The target was 2-amino-4-hydroxy-6-hydroxymethyldihydropteridine diphosphokinase from Halieaceae.

Target sequence: MTEVFLGVGSNIDRESNLIAGLDALSALFGDLRTSAVYESEAIGFSGDPFLNMVVRAQSELAVGALQRALRDIEYAHGRPKNAKRFSSRRLDIDILLVGTLAGDIDGVALPRGEVLENAFVLRPLAELAPRHVHPTMNQTFSSLWASYDQPSQPLTRLALAWRGRTLGDDAPLELAS

Starting minibinder sequence: MERTLDELERRLSGLTDPEEWRAGAIEALDAVERAYEAGPDSDYSAFRLRMALLAVIMRADPGDRALRRRILRIIERVP

The predicted pose of the binder on its target:
């Protein structure tokens, strides 16, 4: 069993697709630890803003099989196969970290670069695992978030229920920043 | 492989009793493992198998660790 951190995002039928993604991840991994949901504005779109969150789980899958399983969940929830377009829903699930692995593992770059680049990844990740150390930066996620230029990417924290509880209840609700 | 998967999925979808479904799922997983050891015919066959395995794990009892672990082991092996 290896600890994994996954980014889950949606900008089409966002709440239902996030919930469907969480249901599928729960089936794969069992118990999940979840951040709150964060909304950020769509860049270049006049459509709905993005919802993003981070999930922490234990995985028995090797990185390559994990990536394939997450891609299969995306396909089951509206990702087109072979074809163009038919998408009434969109669900993105990205591997952020797998234990302390660093580098290209099974074709997956770990840790994912967005961890350091995007507030909608770093904020919920620091919420779930404030004391975890980024494998190549050698800093905790809470330290990385405290030094992040937070006004550059504004986020709105949203309350969203999943299976009778508010997402984010299993993480520190407030970070000292 | 696809005809076998189609028949197994139809049978499982018709089972409403949890114990009957679980027993049928184990038989289906046995058949899938035998077919996989003979080799998938194409990438499409591998994708079809992975989607079937996803459907089974989504329906399995969340507390059934043995069945869930078995399904994950097959998922690990399918390219």
């Amino acid at each position: 069993m290896t600890e994994v951190f996954l980014g889950v995002g949606s900008n089409i039928d966002r709440e239902s697709n996030l919930i469907a993604g969480l249901d599928a991840l729960s089936a794969l991994f069992g118990d999940l630890r979840t951040s709150a949901v964060y909304e950020s504005e769509a860049i270049g779109f006049s459509g709905d803003p993005f919802l993003n969150m981070v999930v922490r789980a234990q995985s028995e899958l090797a990185v390559g099989a994990l990536q394939r399983a997450l891609r299969d969940i995306e396909y089951a929830h509206g990702r087109p196969k072979n074809a163009k377009r038919f998408s009434s829903r969109r669900l993105d699930i990205d591997i952020l970290l797998v234990g302390t692995l660093a580098g290209d593992i099974d074709g997956v770059a770990l840790p994912r670069g967005e961890v350091l680049e995007n507030a909608f990844v770093l904020r919920p990740l620091a919420e779930l695992a404030p004391r975890h150390v980024h494998p190549t930066m050698n800093q905790t996620f809470s330290s990385l978030w405290a030094s992040y230029d937070q006004p550059s990417q504004p986020l709105t924290r949203l309350a969203l229920a999943w299976r009778g509880r508010t997402l984010g209840d299993d993480a520190p609700l407030e970070l000292a920043s | 492989m696809e005809r076998t998967l189609d028949e197994l999925e139809r049978r499982l979808s018709g089972l409403t009793d949890p114990e009957e479904w679980r027993a049928g799922a184990i038989e289906a997983l046995d058949a899938v493992e035998r077919a996989y050891e003979a080799g998938p015919d194409s990438d499409y066959s591998a994708f079809r198998l992975r989607m079937a395995l996803l459907a089974v794990i989504m329906r399995a009892d969340p507390g059934d660790r043995a069945l869930r672990r078995r399904i994950l082991r097959i998922i690990e092996r399918v390219p």

Every structure and binding outcome described here was computed, not measured.

The first mutant combined four swaps: Glu2 to Pro, Met51 to Ala, Ile57 to Leu and Met58 to Phe. Glu2 had no lasting target contact, while on binder helix 3, Met51 lay against the target's Asp72 and Ala76, Ile57 against Ala27 and Leu28, and Met58 against Asp23 and Ala24. Predicted affinity decreased sharply, so the starting design remained the parent. Leu57 kept the same partners and Phe58 met target Ala24, Ala27 and Ile73, but Ala51 lost touch. Lost packing at 51 or extra bulk at 58 could have been responsible.

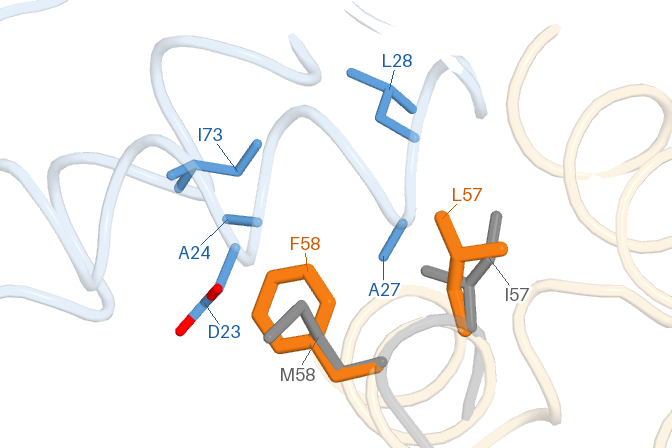
Met58 to Phe and Ile57 to Leu, with old side chains in gray, new ones in orange, and target Asp23, Ala24, Ala27, Leu28 and Ile73 in blue. The close-ups each come from a single predicted structure, whose polar contacts are dashed; the text follows the consensus of the predictions, so the two can differ.

Glu76 to Gln changed a helix 4 residue that hydrogen-bonded to the backbone of target Ala62. Predicted binding was improved, and this mutant became the parent. Gln76 bonded to the backbones of both Glu60 and Ala62 and rested against Leu61 and Ala62. An amide can donate as well as accept hydrogen bonds, which probably suited this target loop better than a carboxylate that only accepts.

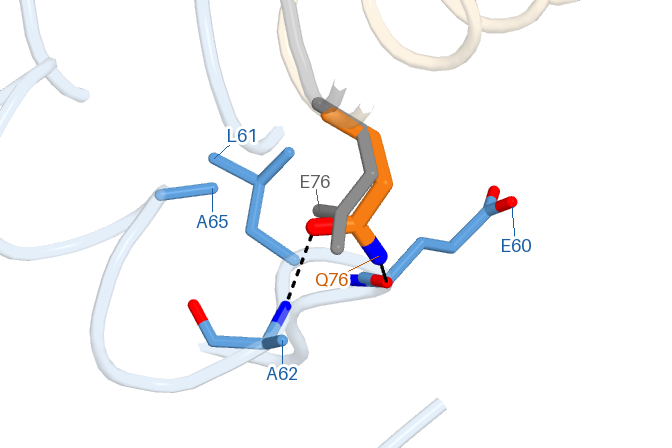
Glu76 to Gln beside target Glu60, Leu61, Ala62 and Ala65.

Tyr44 to Glu altered a binder loop residue with no stable partner on the target. Predicted binding was essentially unchanged, and the swap was not kept. Glu44 also stayed clear of the target, which may explain the indifference, although the binder's Arg68 lost its contact with target Leu28.

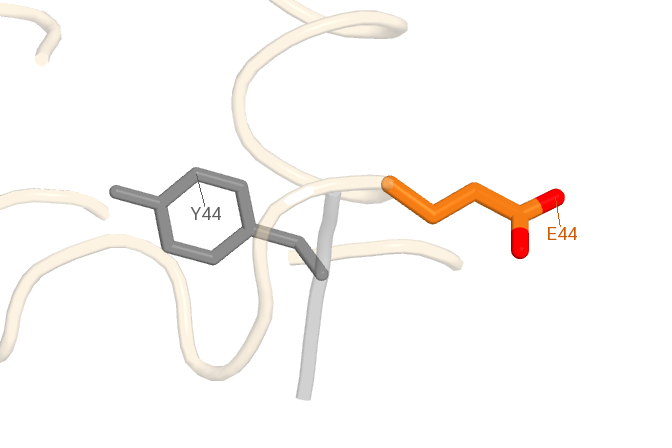
Tyr44 to Glu, with the old binder laid onto the new pose and no target residue near enough to draw.

Next came Ser13 to Ala, Tyr36 to Asn, Ile57 to Ala and Ile75 to Leu. Ser13 and Tyr36, on helices 1 and 2, were outside the interface; Ile57 touched target Ala27 and Leu28, and Ile75 on helix 4 grazed Leu61 and Ala65. The mutant was a better predicted binder, and all four swaps were carried forward. Ala57 touched only Ala27, and Leu75 remained peripheral. Binder Leu54 exchanged target Asp72 for Leu28, while binder Met58 gained Ala27 and binder Arg68 gained Gly30. A smaller residue at 57 may have let helix 3 settle closer, though no swap was isolated.

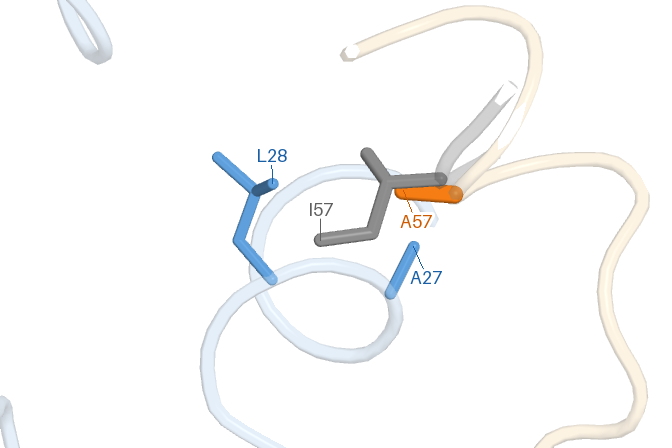
Ile57 to Ala beside target Ala27 and Leu28.

Arg50 to Tyr replaced a helix 3 residue that formed a salt bridge with target Asp72 and lay against target Arg68, despite their like charges. Predicted binding was greatly reduced. The mutant could not be placed reliably on the target, suggesting that the salt bridge was an anchor for which a neutral aromatic ring was no substitute.

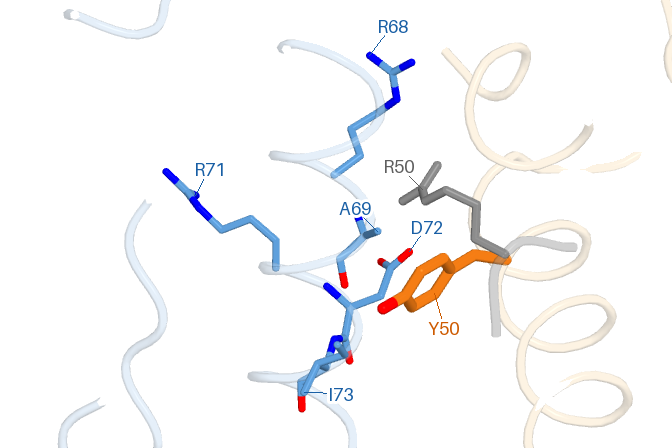
Arg50 to Tyr, laid onto the parent's pose, near target Arg68, Ala69, Arg71, Asp72 and Ile73.

Another mutant carried Arg50 to Lys, Leu54 to Glu, Met58 to Leu and Arg69 to Val. In the parent, Arg50 paired with target Asp72 and Arg69, on helix 4, with Glu60; Leu54 touched target Leu28 and Ile73, and Met58 covered Asp23, Ala24 and Ala27. This was a much poorer predicted binder. No dependable binding mode emerged. Putting a carboxylate on the hydrophobic patch under Leu54 was a plausible cause, but disturbed salt bridges could also have contributed.

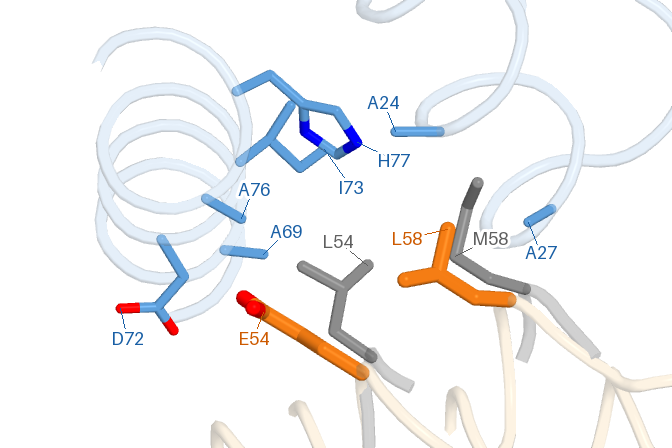
Met58 to Leu and Leu54 to Glu, laid onto the parent's pose, with target residues including Ala24, Ala27, Asp72 and Ile73.

Ala57 to Met changed a side chain whose only partner was target Ala27. Predicted affinity decreased, and alanine stayed. Met57 reached target Leu28 as well, but binder Leu54 moved from Leu28 back to Asp72, and Met58 let go of Asp23 and Ala27. This partly undid the rearrangement that had accompanied Ala57, supporting the idea that a small residue here let its neighbours pack well.

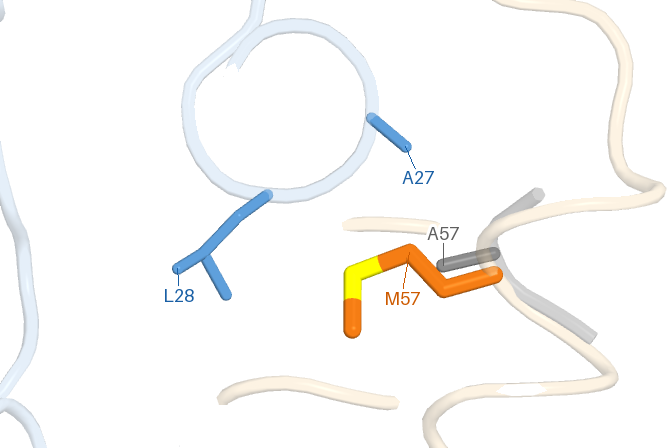
Ala57 to Met beside target Ala27 and Leu28.

Gln76 to Leu replaced the amide bonded to the backbones of target Glu60 and Ala62. The swap was expected to hurt binding badly. Leu76 kept only a contact with Leu61; binder Arg69 also lost its salt bridge to Glu60, and Met58 its contact with Ala27. The order of Gln over Glu over Leu suggested that this position depended on satisfying the target's backbone polar groups.

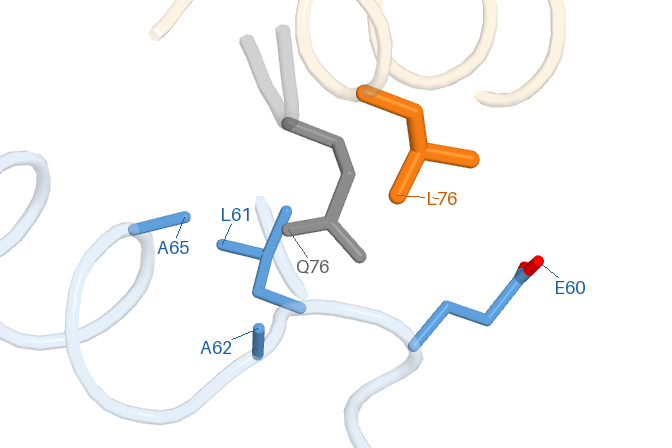
Gln76 to Leu beside target Glu60, Leu61, Ala62 and Ala65.

Phe47 to Glu, Arg50 to Glu, Arg68 to Ile and Arg69 to Met were tried together. Phe47, on helix 3, had leaned on target Tyr75, and binder Arg68, on helix 4, on Leu28, Phe29 and Gly30, while Arg50 and Arg69 paired with target Asp72 and Glu60. Predicted affinity decreased steeply, and the model gave no trustworthy complex. Removing three arginines and adding acids near target Asp72 probably turned attraction into repulsion.

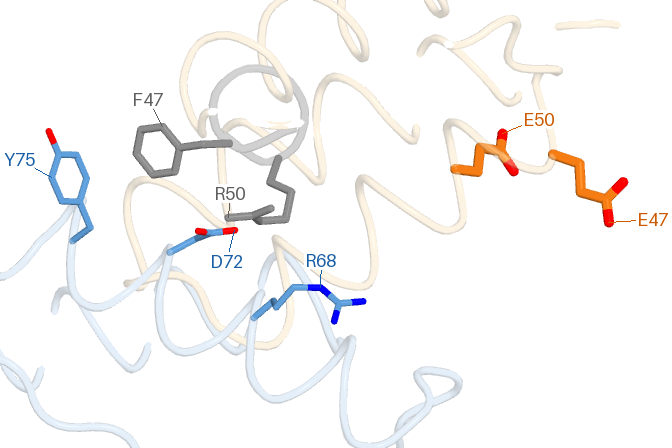
Arg50 to Glu and Phe47 to Glu, laid onto the parent's pose, near target Arg68, Asp72 and Tyr75.

The next combination was Arg50 to Val, Ala57 to Leu, Met58 to Gln and Val78 to Gln. Arg50 had paired with target Asp72, Ala57 and Met58 had shared Ala27, and the backbone of Val78, in the binder's tail, had bonded to target Arg68. Predicted binding was strongly reduced. The binder shifted: Val50 and Leu57 made no lasting contacts, Gln58 hydrogen-bonded to target Ser26, and Phe47 gained Ala69, Asp72 and Ile73 as Met51 and Leu54 lost packing. Gln78 preserved the backbone bond. Losing the Arg50 anchor may have allowed the slide, perhaps encouraged by bulk at 57.

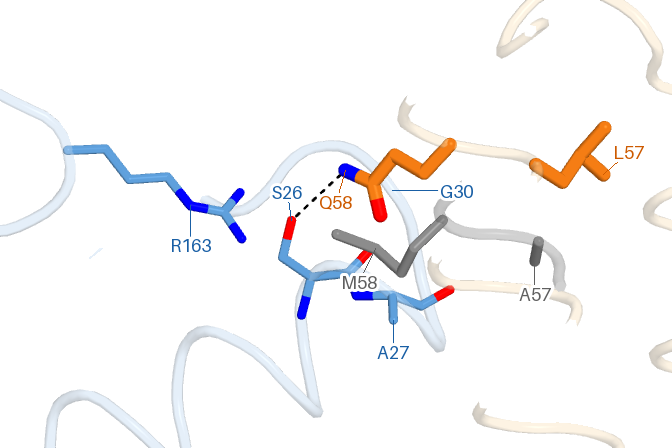
Met58 to Gln and Ala57 to Leu, with the old binder laid onto the new pose, near target Ser26, Ala27, Gly30 and Arg163.

Leu72 to Phe changed a helix 4 residue seated against target Leu28 and Leu61. The result was a far poorer predicted binder. Phe72 retained both partners and added Phe29, so the contacts alone did not explain the loss; the rigid ring may simply have fitted less well.

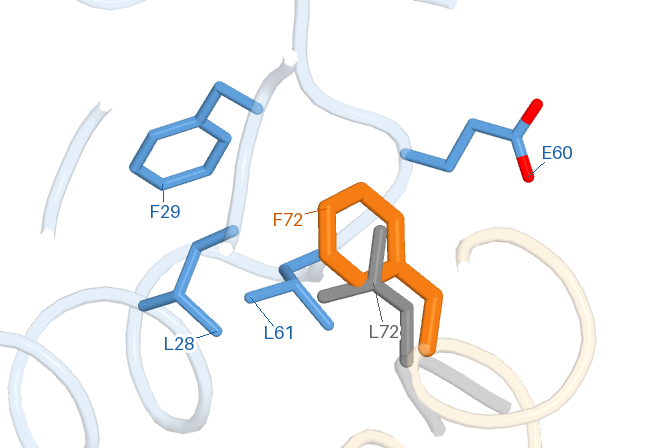
Leu72 to Phe among target Leu28, Phe29, Glu60 and Leu61.

Phe47 to Asp, Met51 to His, Ala57 to Leu and Arg69 to Tyr came as a set. Phe47 had touched target Tyr75, Met51 had covered Asp72, Tyr75 and Ala76, Ala57 had met Ala27, and Arg69 had paired with Glu60. Together the swaps were expected to hurt considerably. Asp47 and His51 only brushed Asp72, and Tyr69 touched Glu60 without a salt bridge. Leu57 reached target Leu28, while Leu54 left Leu28 and Ile73 for Asp72, echoing the Met57 mutant. Several losses probably added up.

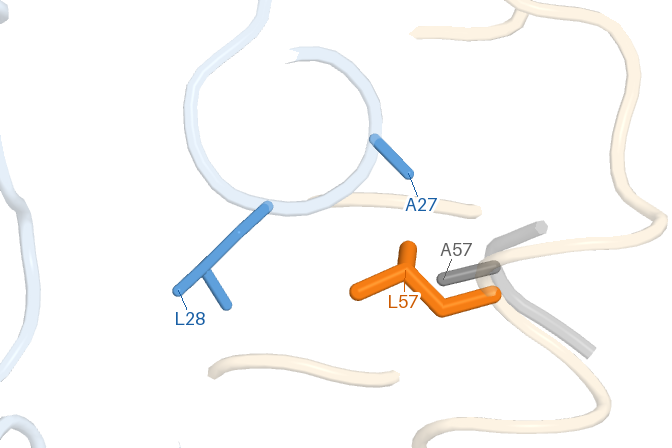
Ala57 to Leu beside target Ala27 and Leu28.

A further mutant joined Phe47 to Ile, Leu54 to Phe, Leu72 to Phe and Gln76 to Arg. Phe47 had contacted target Tyr75, the two leucines had shared Leu28, and Gln76 had held the backbone of Glu60 and Ala62. A large decrease in predicted affinity followed, with no convincing placement of the binder. Phe72 had already been costly alone, and losing the Gln76 amide likely compounded the problem.

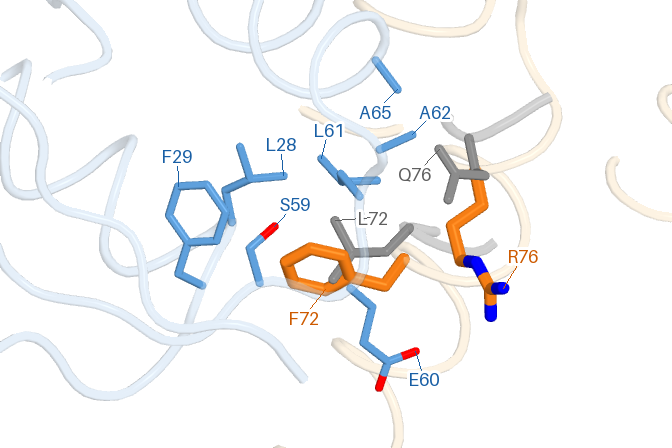
Leu72 to Phe and Gln76 to Arg, with target residues including Leu28, Phe29, Glu60, Leu61 and Ala62.

Ala28 to Val altered a residue on binder helix 2 that made no persistent target contact. Predicted affinity increased, and this mutant became the parent. Val28 was likewise outside the interface, though binder Phe47 gained target Asp72 and Met58 lost Ala27. These small changes offered no clear explanation; an indirect effect through the binder's own packing was one possibility.

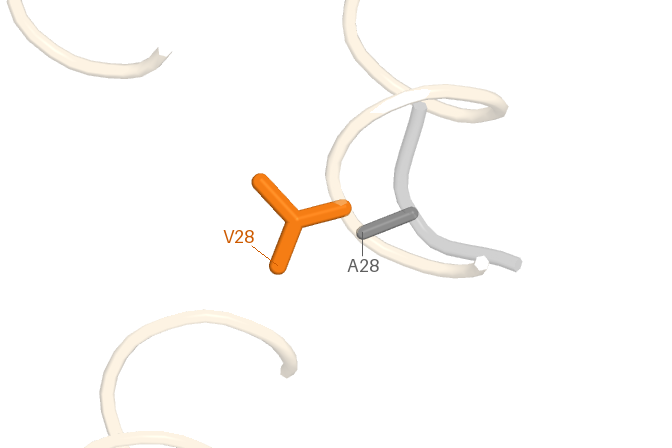
Ala28 to Val, with no target residue near enough to draw.

Leu72 to Pro replaced the leucine lying against target Leu28 and Leu61 in this new parent. Predicted binding was reduced. Pro72 touched Glu60 instead; binder Arg73 gained a salt bridge to Glu60, and binder Arg68 traded packing against Leu28 for a hydrogen bond to the Ala27 backbone. Proline probably cost hydrophobic contact and strained helix 4, with the new polar contacts perhaps compensating in part.

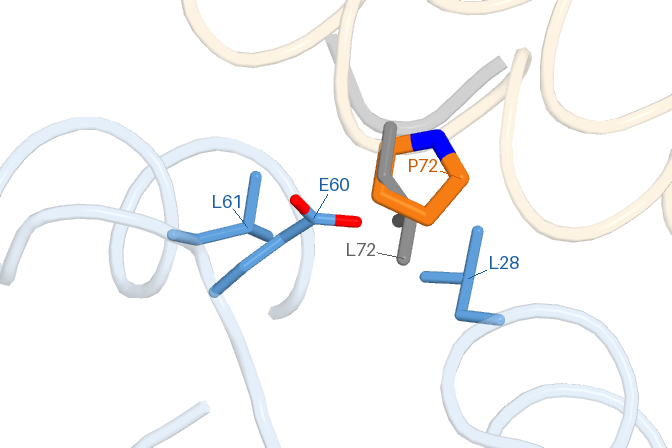
Leu72 to Pro beside target Leu28, Glu60 and Leu61.

Leu72 to Phe was then tried alongside Val28, again replacing the leucine that touched target Leu28 and Leu61. This mutant was a much poorer predicted binder than its parent. This time no reliable complex was obtained, reinforcing the inference that the site preferred leucine's shape to a larger ring.

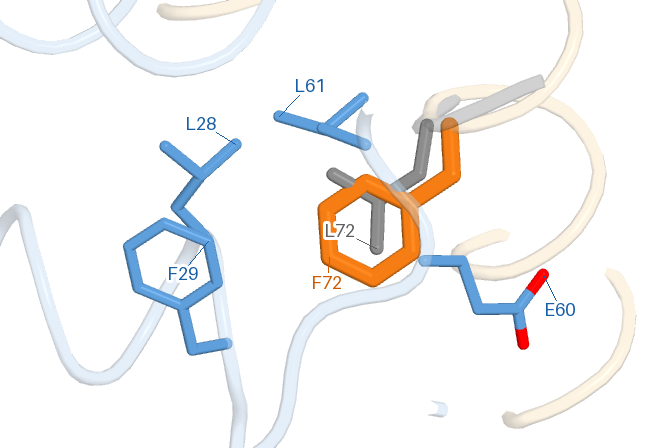
Leu72 to Phe near target Leu28, Phe29, Glu60 and Leu61.

The best design overall was the Val28 mutant, a far better predicted binder than the start, with a confidently modelled interface. It carried Ser13 to Ala, Ala28 to Val, Tyr36 to Asn, Ile57 to Ala, Ile75 to Leu and Glu76 to Gln.

Its sequence: MERTLDELERRLAGLTDPEEWRAGAIEVLDAVERANEAGPDSDYSAFRLRMALLAVAMRADPGDRALRRRILRILQRVP

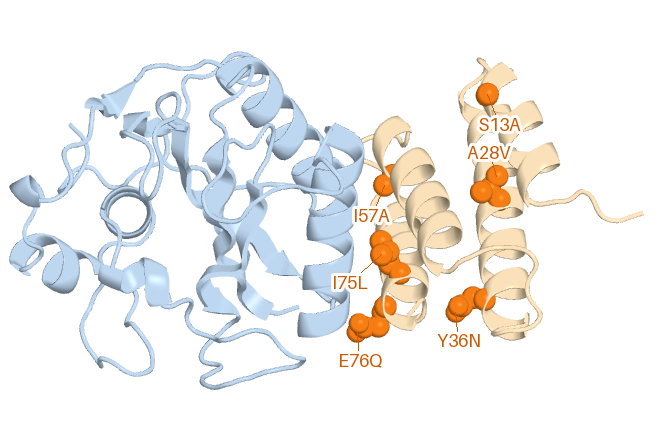
The whole final complex, with the target in pale blue, the binder in pale orange and side chains that differ from the start as orange spheres.

For this target, the predictions favored a hydrophobic centre on binder helices 3 and 4, flanked by polar anchors. At the centre, Leu54 met target Leu28 and Ile73, and Leu72 met Leu28 and Leu61, with a small residue at 57 facing Ala27. The anchors were Arg50, paired with target Asp72, and Gln76, bonded to the backbone of Glu60 and Ala62. Binder Phe47, Met58 and Arg68 supplied further packing, and the Val78 backbone bonded to target Arg68, although none of these was tested alone. Outside the interface, valine was preferred to alanine at binder position 28.

The predictions disfavored Tyr at binder position 50, Met at 57, Phe or Pro at 72 and Leu at 76. Acids at 47, 50 or 54 also looked unfavorable, though they appeared only in combinations. Touching more of the target was not enough to improve predicted binding: the favored side chains were those that matched its polar groups and seemed to leave their neighbours room to pack.